# Side-chain substitutions in an antibody Fv against a bacterial DUF5615 protein

The target is a bacterial DUF5615 domain-containing protein. Its site combines a helical surface of acidic and hydrophobic side chains, facing mostly the heavy chain, with strands and loops rich in basic residues, facing mostly the light chain.

Target sequence: MRILADENIDAQLVLELRNLGEDVVFIAELNPGIKDQEVFDIASVEKRILLTSDKDFGEIVFRQKKITEGVILLRLSGLSISNKISKLLTLIKDHKPEIPHSFSVVTKNNIRIRRR

Starting Fv: VH: QVQLVQSGAEVKKPGSSVKVSCKASGYTFTSYNIHWVRQAPGQGLEWMGEILPSLNVTDYNQRFKGRVTITADESTSTAYMELSSLRSEDTAVYYCARWLSRTQSGFAIWGQGTLVTVSS VL: DIVMTQTPLSLSVTPGQPASISCRSSQSPPPNVLYVELHWYLQKPGQSPQLLIYEEDNRASGVPDRFSGSGSGTDFTLKISRVEAEDVGVYYCMQETNLSYTFGQGTKLEIK

Predicted starting complex, target first:
Amino acid sequence: MRILADENIDAQLVLELRNLGEDVVFIAELNPGIKDQEVFDIASVEKRILLTSDKDFGEIVFRQKKITEGVILLRLSGLSISNKISKLLTLIKDHKPEIPHSFSVVTKNNIRIRRR
Amino acid sequence: QVQLVQSGAEVKKPGSSVKVSCKASGYTFTSYNIHWVRQAPGQGLEWMGEILPSLNVTDYNQRFKGRVTITADESTSTAYMELSSLRSEDTAVYYCARWLSRTQSGFAIWGQGTLVTVSS
Amino acid sequence: DIVMTQTPLSLSVTPGQPASISCRSSQSPPPNVLYVELHWYLQKPGQSPQLLIYEEDNRASGVPDRFSGSGSGTDFTLKISRVEAEDVGVYYCMQETNLSYTFGQGTKLEIK
């Protein structure tokens, strides 16, 4: 999958996705502190799935069809990095065909996916 | 000191429109959605809609049937809510609100409210 | 539409006694609802609402530790371990989903 990881994503999560063979652009490596418009432009132009912990941004841009490749929203605040990695790897391992063009939400307790 | 300051009270006739402003200060305006919530006298709270100012992207409560329009002006750090085809049941205090943070929800920042009275 | 029902609608409490407010959704989340978060607000007389508890059980800044939130799924609770005079007002729960924001009808707390 082609993924754009927002700057609020842990670098270890980006590393694990790349180790699985996913094509990940990480905002913190490119241009830390870029504005939402630039994040949107990169995701749109490069046709990348947005990976974010920013609920306010992620929800509205998916609901209003501004990011059509898909959104992965992580709701994992307060978990250890090893637990966050485990939850993210479960999403990829078990649900990869469902992630494109979907809104996927990963919480402490479950994974839920709504196809566009 | 994050603040949302709203425009003053308005008296309107049925069938007209009202436009309430919400000026933000103390934070980067374009980084947070502005939400609108209303409260009729003696009643509970009702979410109306939201805007992401950086992308000018909106979402609305279906109950308003296209009568609500939310806009933002980045140059003045101001959001606007316009409600058209006003009815007497639209008499309410209208609030703008912002989330606690981009990753933690809950309306932590509220405007002072704007009373809109719809009467003949 | 999901309806958030608060119980009780009115609560009269002797100072120093505990209080408990329930908030329940009308149904289990439908398939297109991807998450549910529950927040609690206090609206004191003549004021804007203020955030008390966000995302089920987190106290907002400046909220005393006598306030606590709990619950999951369809059933949520706000507890005040020891009610004080400044706690008077109307308490609202609000359900947040990826689709909508729905407030409960409110619970008026008064001092007995």

All structures and binding effects here are computed, not measured. Numbering runs sequentially along each chain, with no antibody scheme applied, and binder residues are marked heavy or light. Each trial makes one substitution in the best design so far, called the reference, and is compared with it.

## 1. Heavy R102K

If we introduce heavy R102K, predicted binding holds steady. In CDR-H3, heavy Arg102 forms salt bridges with target Asp36 and Asp54 and a backbone hydrogen bond with target Lys55. Lysine keeps the charge but only rests against Asp54. The bridges therefore seem to add little net benefit, and the starting design remains the reference.

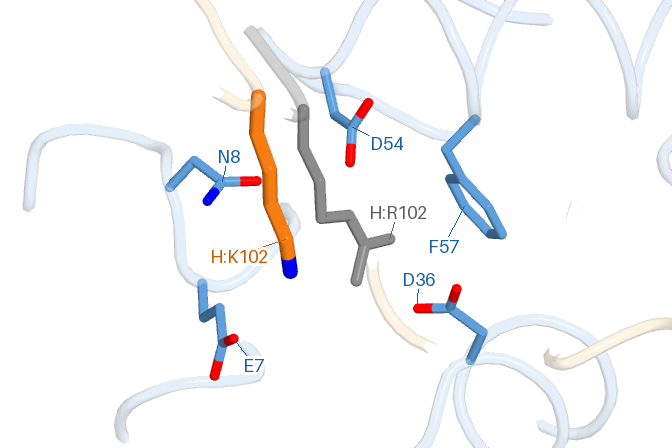
Heavy R102K near target Asp36, Asp54 and Phe57, with the old side chain gray, the new one orange and target residues blue. Only one of the repeated predictions is pictured each time, with dashes for its possible hydrogen bonds; the text goes by what most predictions agree on, which may be fewer bonds.

## 2. Heavy S105N

With heavy S105N, interaction with the target is predicted to be favored. This CDR-H3 serine hydrogen-bonds to target Lys55, whereas asparagine only grazes Lys55 and Arg75.

Elsewhere, hydrogen bonds appear from heavy Trp99 to target Asp56 and from the light Thr97 backbone to target Lys55, while heavy Asn33 and light Tyr35 each lose one. The benefit may come from this rearrangement of the polar network. Heavy S105N is carried forward.

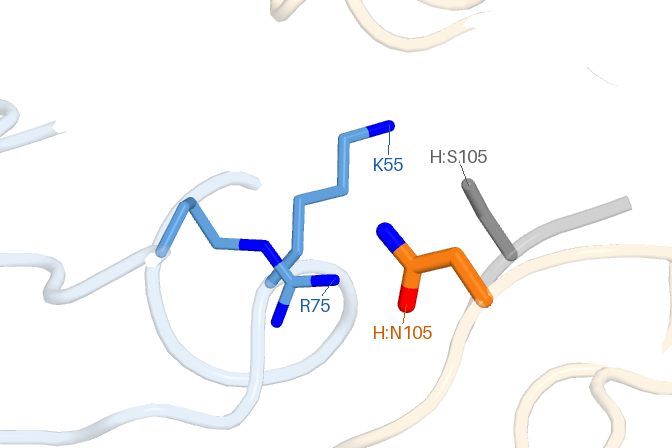
Heavy S105N with target Lys55 and Arg75.

## 3. Light L99Q

Light L99Q gives a binder expected to be on par with the reference. The CDR-L3 leucine only brushes target Arg63, and glutamine is similarly marginal against target Arg114. A position this peripheral plausibly accepts either a greasy or a polar side chain. The substitution is not kept.

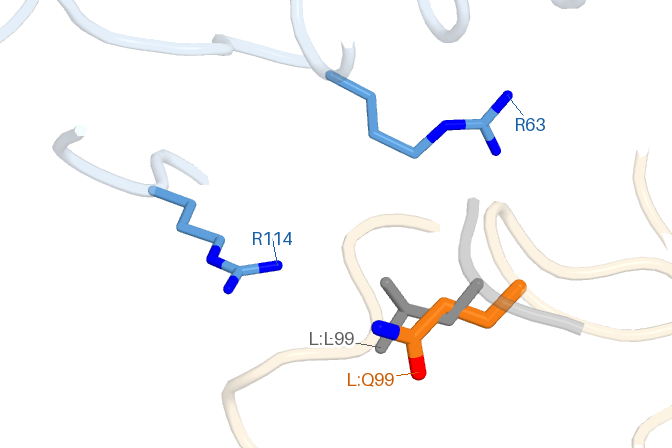
Light L99Q with target Arg63 and Arg114.

## 4. Heavy N33F

As modeled, heavy N33F makes the binder no more or less sticky. In CDR-H1, asparagine lies against target Asp56, and the ring extends that contact to Phe57 and Ile60. Meanwhile heavy Leu52 loses its contact with target Ile60, so one hydrophobic group may simply be replacing another. The asparagine stays.

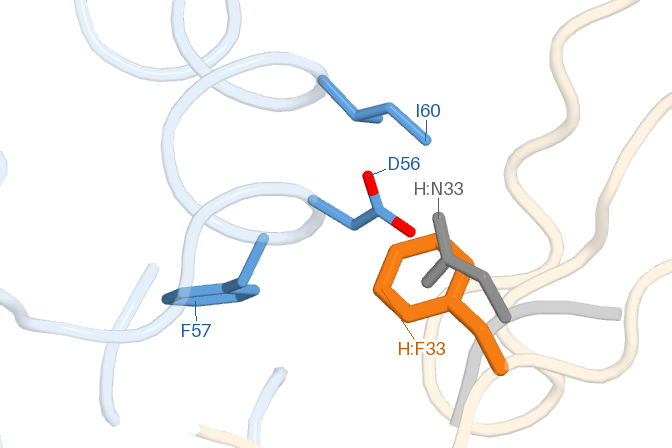
Heavy N33F with target Asp56, Phe57 and Ile60.

## 5. Light Y35T

The light Y35T variant is predicted to bind worse. In CDR-L1, light Tyr35 lies against target Lys55 and Val105. Threonine keeps the Val105 contact and adds a hydrogen bond to target Glu59, but no longer packs against Lys55. The new bond apparently cannot replace the ring's broad surface, and tyrosine is retained.

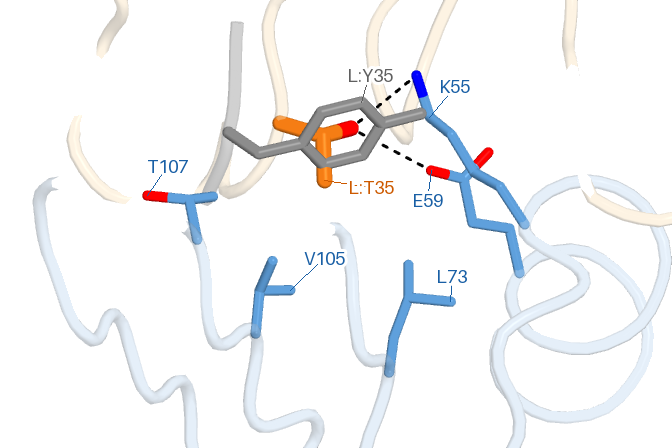
Light Y35T with target Lys55, Glu59, Leu73 and Val105.

## 6. Heavy R102Q

The computed effect of heavy R102Q on binding is neutral. Glutamine gives up the salt bridges to target Asp36 and Asp54 and only skims the nearby surface. Together with the lysine result, this suggests that neither the bridges nor the positive charge is essential. The reference is unchanged.

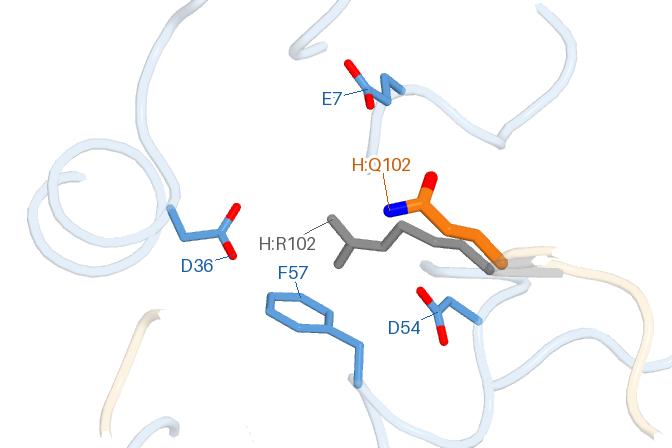
Heavy R102Q with target Glu7, Asp36, Asp54 and Phe57.

## 7. Heavy R102Y

If we introduce heavy R102Y, predicted binding becomes far looser. Arginine pairs with target Asp36 and Asp54, but the tyrosine variant cannot be placed reliably on the target, leaving no new contacts to compare. Since glutamine is tolerated, lost charge is an unlikely explanation. A rigid ring may fit poorly where flexible chains can adapt. Arginine stays.

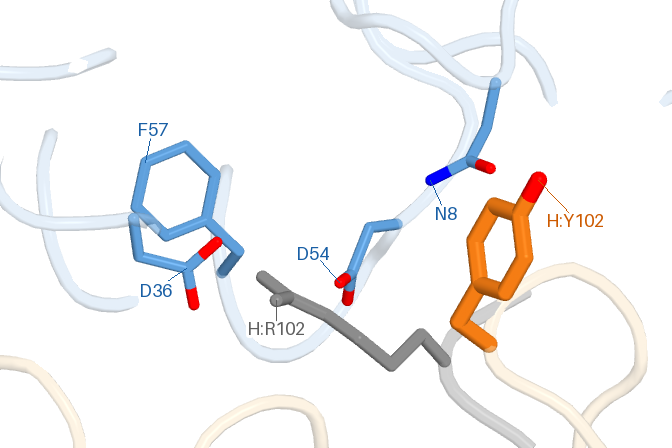
Heavy R102Y with target Asn8, Asp36, Asp54 and Phe57.

## 8. Heavy T30N

With heavy T30N, the modeled interaction is essentially unaffected. Threonine and asparagine both sit at the fringe of the interface in CDR-H1, just within reach of target Asp36. Exchanging small polar residues here seems to offer little, so threonine remains.

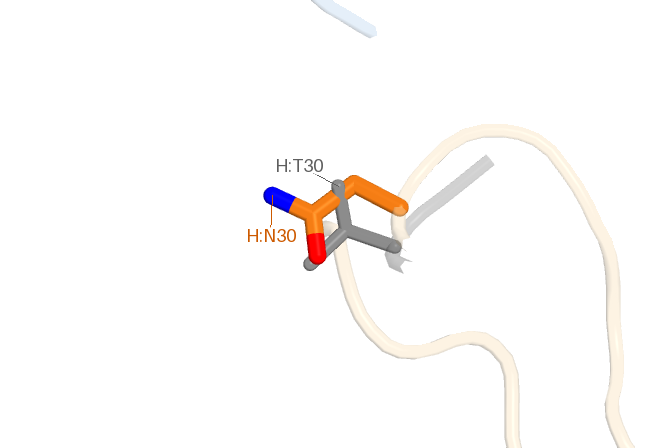
Heavy T30N, with no target residue close enough to be drawn.

## 9. Heavy L55F

Heavy L55F is predicted to give a better binder than the reference. In CDR-H2, leucine contacts target Gln37 and Phe57. Phenylalanine keeps both and also reaches target Asp36 and Ile60. The larger, flat side chain probably covers this partly hydrophobic helical surface more fully, although hydrogen bonds also shift elsewhere. The substitution joins heavy S105N in the reference.

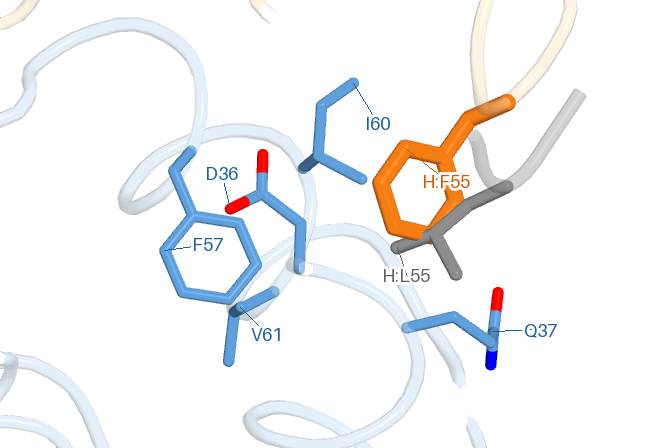
Heavy L55F with target Asp36, Gln37, Phe57 and Ile60.

## 10. Light N32D

The light N32D variant is expected to bind about equally well. This CDR-L1 asparagine has no persistent target contact in the reference, and aspartate makes only a glancing one with target Arg114. The charges are complementary, but no salt bridge forms, and the substitution is set aside.

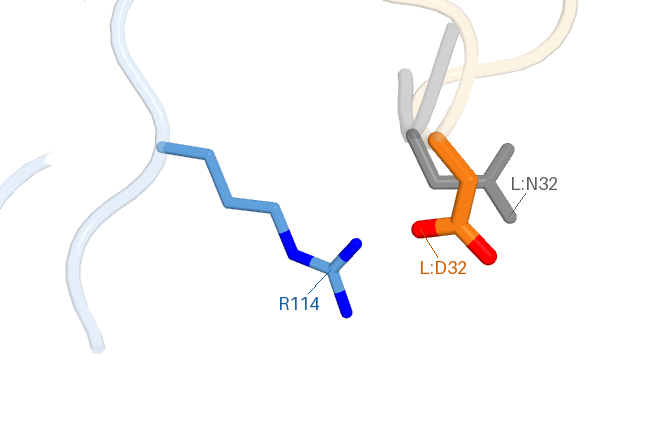
Light N32D with target Arg114.

## 11. Light Y35K

The computed effect of light Y35K is strongly unfavorable. In the current reference, tyrosine hydrogen-bonds to target Lys55 and lies against both it and Val105. The lysine variant yields no trustworthy bound structure. Repulsion from target Lys55, on top of losing the ring, could explain such a large drop. Tyrosine stays.

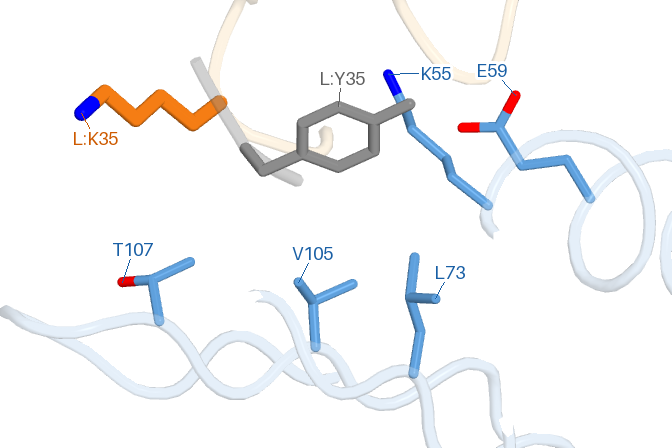
Light Y35K with target Lys55, Glu59, Leu73 and Val105.

## 12. Light E55S

If we introduce light E55S, predicted binding stays level. In CDR-L2, glutamate makes a salt bridge with target Arg75, a hydrogen bond to Ser77 and a backbone hydrogen bond to Lys108. Serine preserves only the backbone bond. Light Glu96 switches from target Lys55 to Arg75, which may compensate. The reference keeps glutamate.

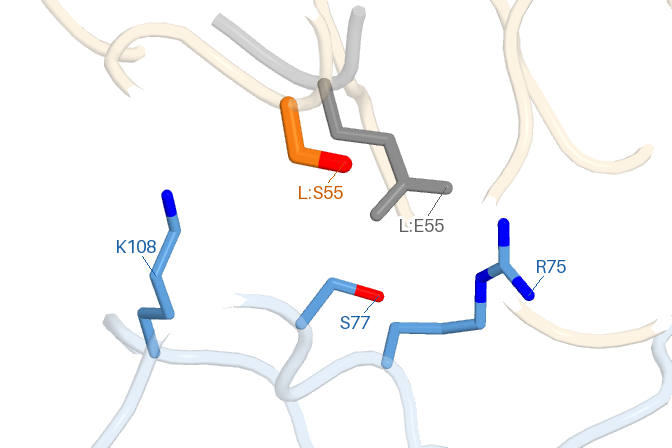
Light E55S with target Arg75, Ser77 and Lys108.

## 13. Heavy L52I

Heavy L52I leaves the modeled interaction about as strong as before. The CDR-H2 leucine contacts target Ile60. Isoleucine does too and adds target Asp56, while heavy Asn33 loses its packing against that aspartate. This looks like an even exchange, and it is not carried forward.

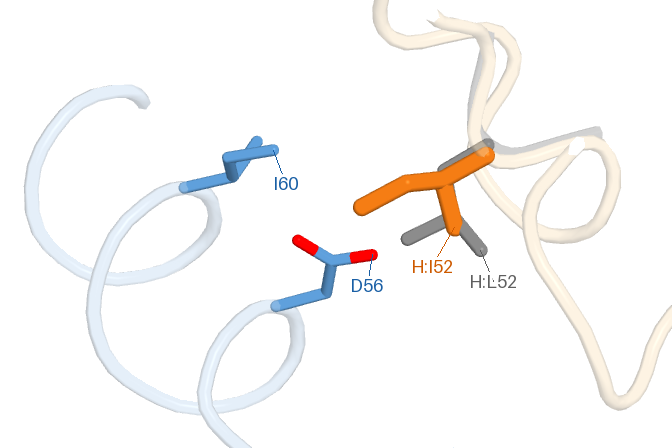
Heavy L52I with target Asp56 and Ile60.

## 14. Light E55P

Light E55P is predicted to give a poorer binder than the reference. Proline loses all of glutamate's contacts with target Arg75, Ser77 and Lys108. Because serine manages without the acidic group, the likelier problem is the backbone: proline lacks an amide hydrogen and restricts the loop's shape. The substitution is dropped.

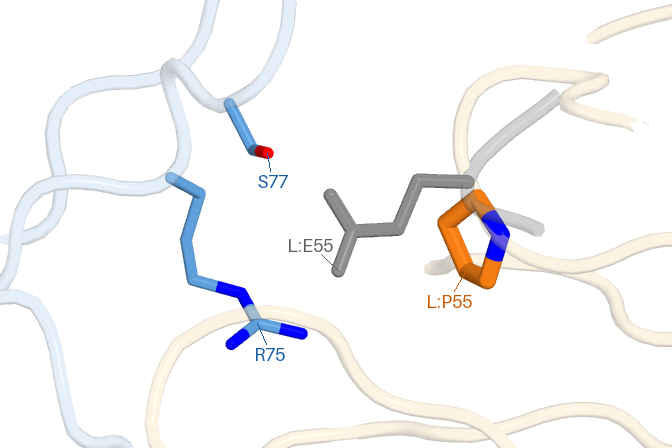
Light E55P with target Arg75 and Ser77.

## 15. Light V33L

As modeled, light V33L leaves the binder about as sticky as the reference. This CDR-L1 valine makes a backbone hydrogen bond to target Arg112, while leucine has only slight contact there. The rest of the loop may hold well enough to absorb the loss. Valine is retained.

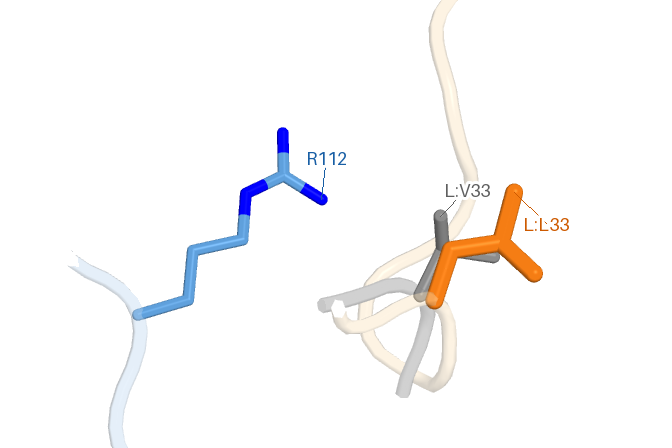
Light V33L with target Arg112.

## 16. Heavy L52N

The heavy L52N variant is predicted to bind far better. Asparagine sits against target Ile60 just as leucine does, and heavy Asp59 gains a salt bridge with target Arg63.

That bridge also appears in the starting design and the poorer light E55P variant, so the contacts do not explain the size of the gain. Possibly a smaller polar residue suits the CDR-H2 conformation better than leucine or isoleucine. This variant becomes the reference.

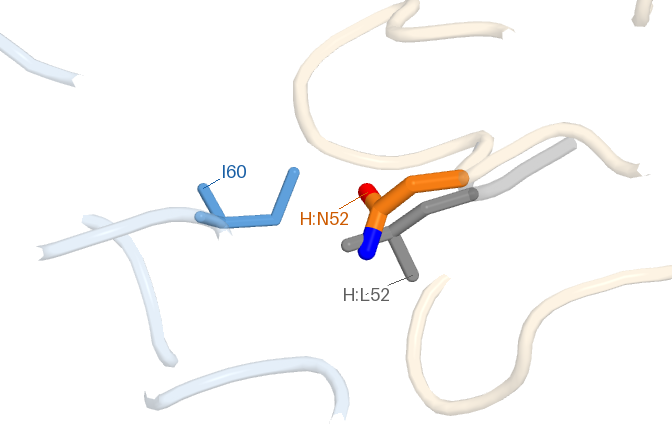
Heavy L52N with target Ile60.

## The resulting design

The best design combines heavy S105N, L55F and L52N with the original light chain. It has a confidently modeled interface and is predicted to bind far better than the start.

Final Fv: VH: QVQLVQSGAEVKKPGSSVKVSCKASGYTFTSYNIHWVRQAPGQGLEWMGEINPSFNVTDYNQRFKGRVTITADESTSTAYMELSSLRSEDTAVYYCARWLSRTQNGFAIWGQGTLVTVSS VL: DIVMTQTPLSLSVTPGQPASISCRSSQSPPPNVLYVELHWYLQKPGQSPQLLIYEEDNRASGVPDRFSGSGSGTDFTLKISRVEAEDVGVYYCMQETNLSYTFGQGTKLEIK

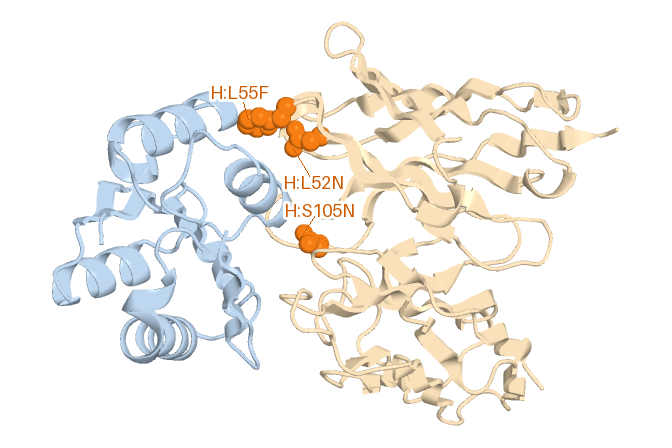
The whole final complex, with the target pale blue, the binder pale orange and side chains that differ from the start as orange spheres.

## What this target wants from a binder

The predictions favor an aromatic residue on each side of the site. Heavy Phe55 covers the helical patch around target Phe40, Phe57 and Ile60, and light Tyr35 lies against target Lys55, Leu73 and Val105. They also favor asparagine at heavy 52 and 105, perhaps for indirect effects on the loops.

In the final model, light Leu34 adds hydrophobic contact with the strands, and heavy Trp99 hydrogen-bonds to target Asp56. Light Glu37, Glu56, Asp57 and Glu96 pair with the target's basic residues. None of these positions is varied here, so their importance is inferred from structure alone.

Individual salt bridges can be dispensable, since heavy 102 accepts lysine or glutamine and light 55 accepts serine. What the predictions disfavor is tyrosine at heavy 102, proline at light 55, and replacing the light Tyr35 ring with threonine or, especially, lysine.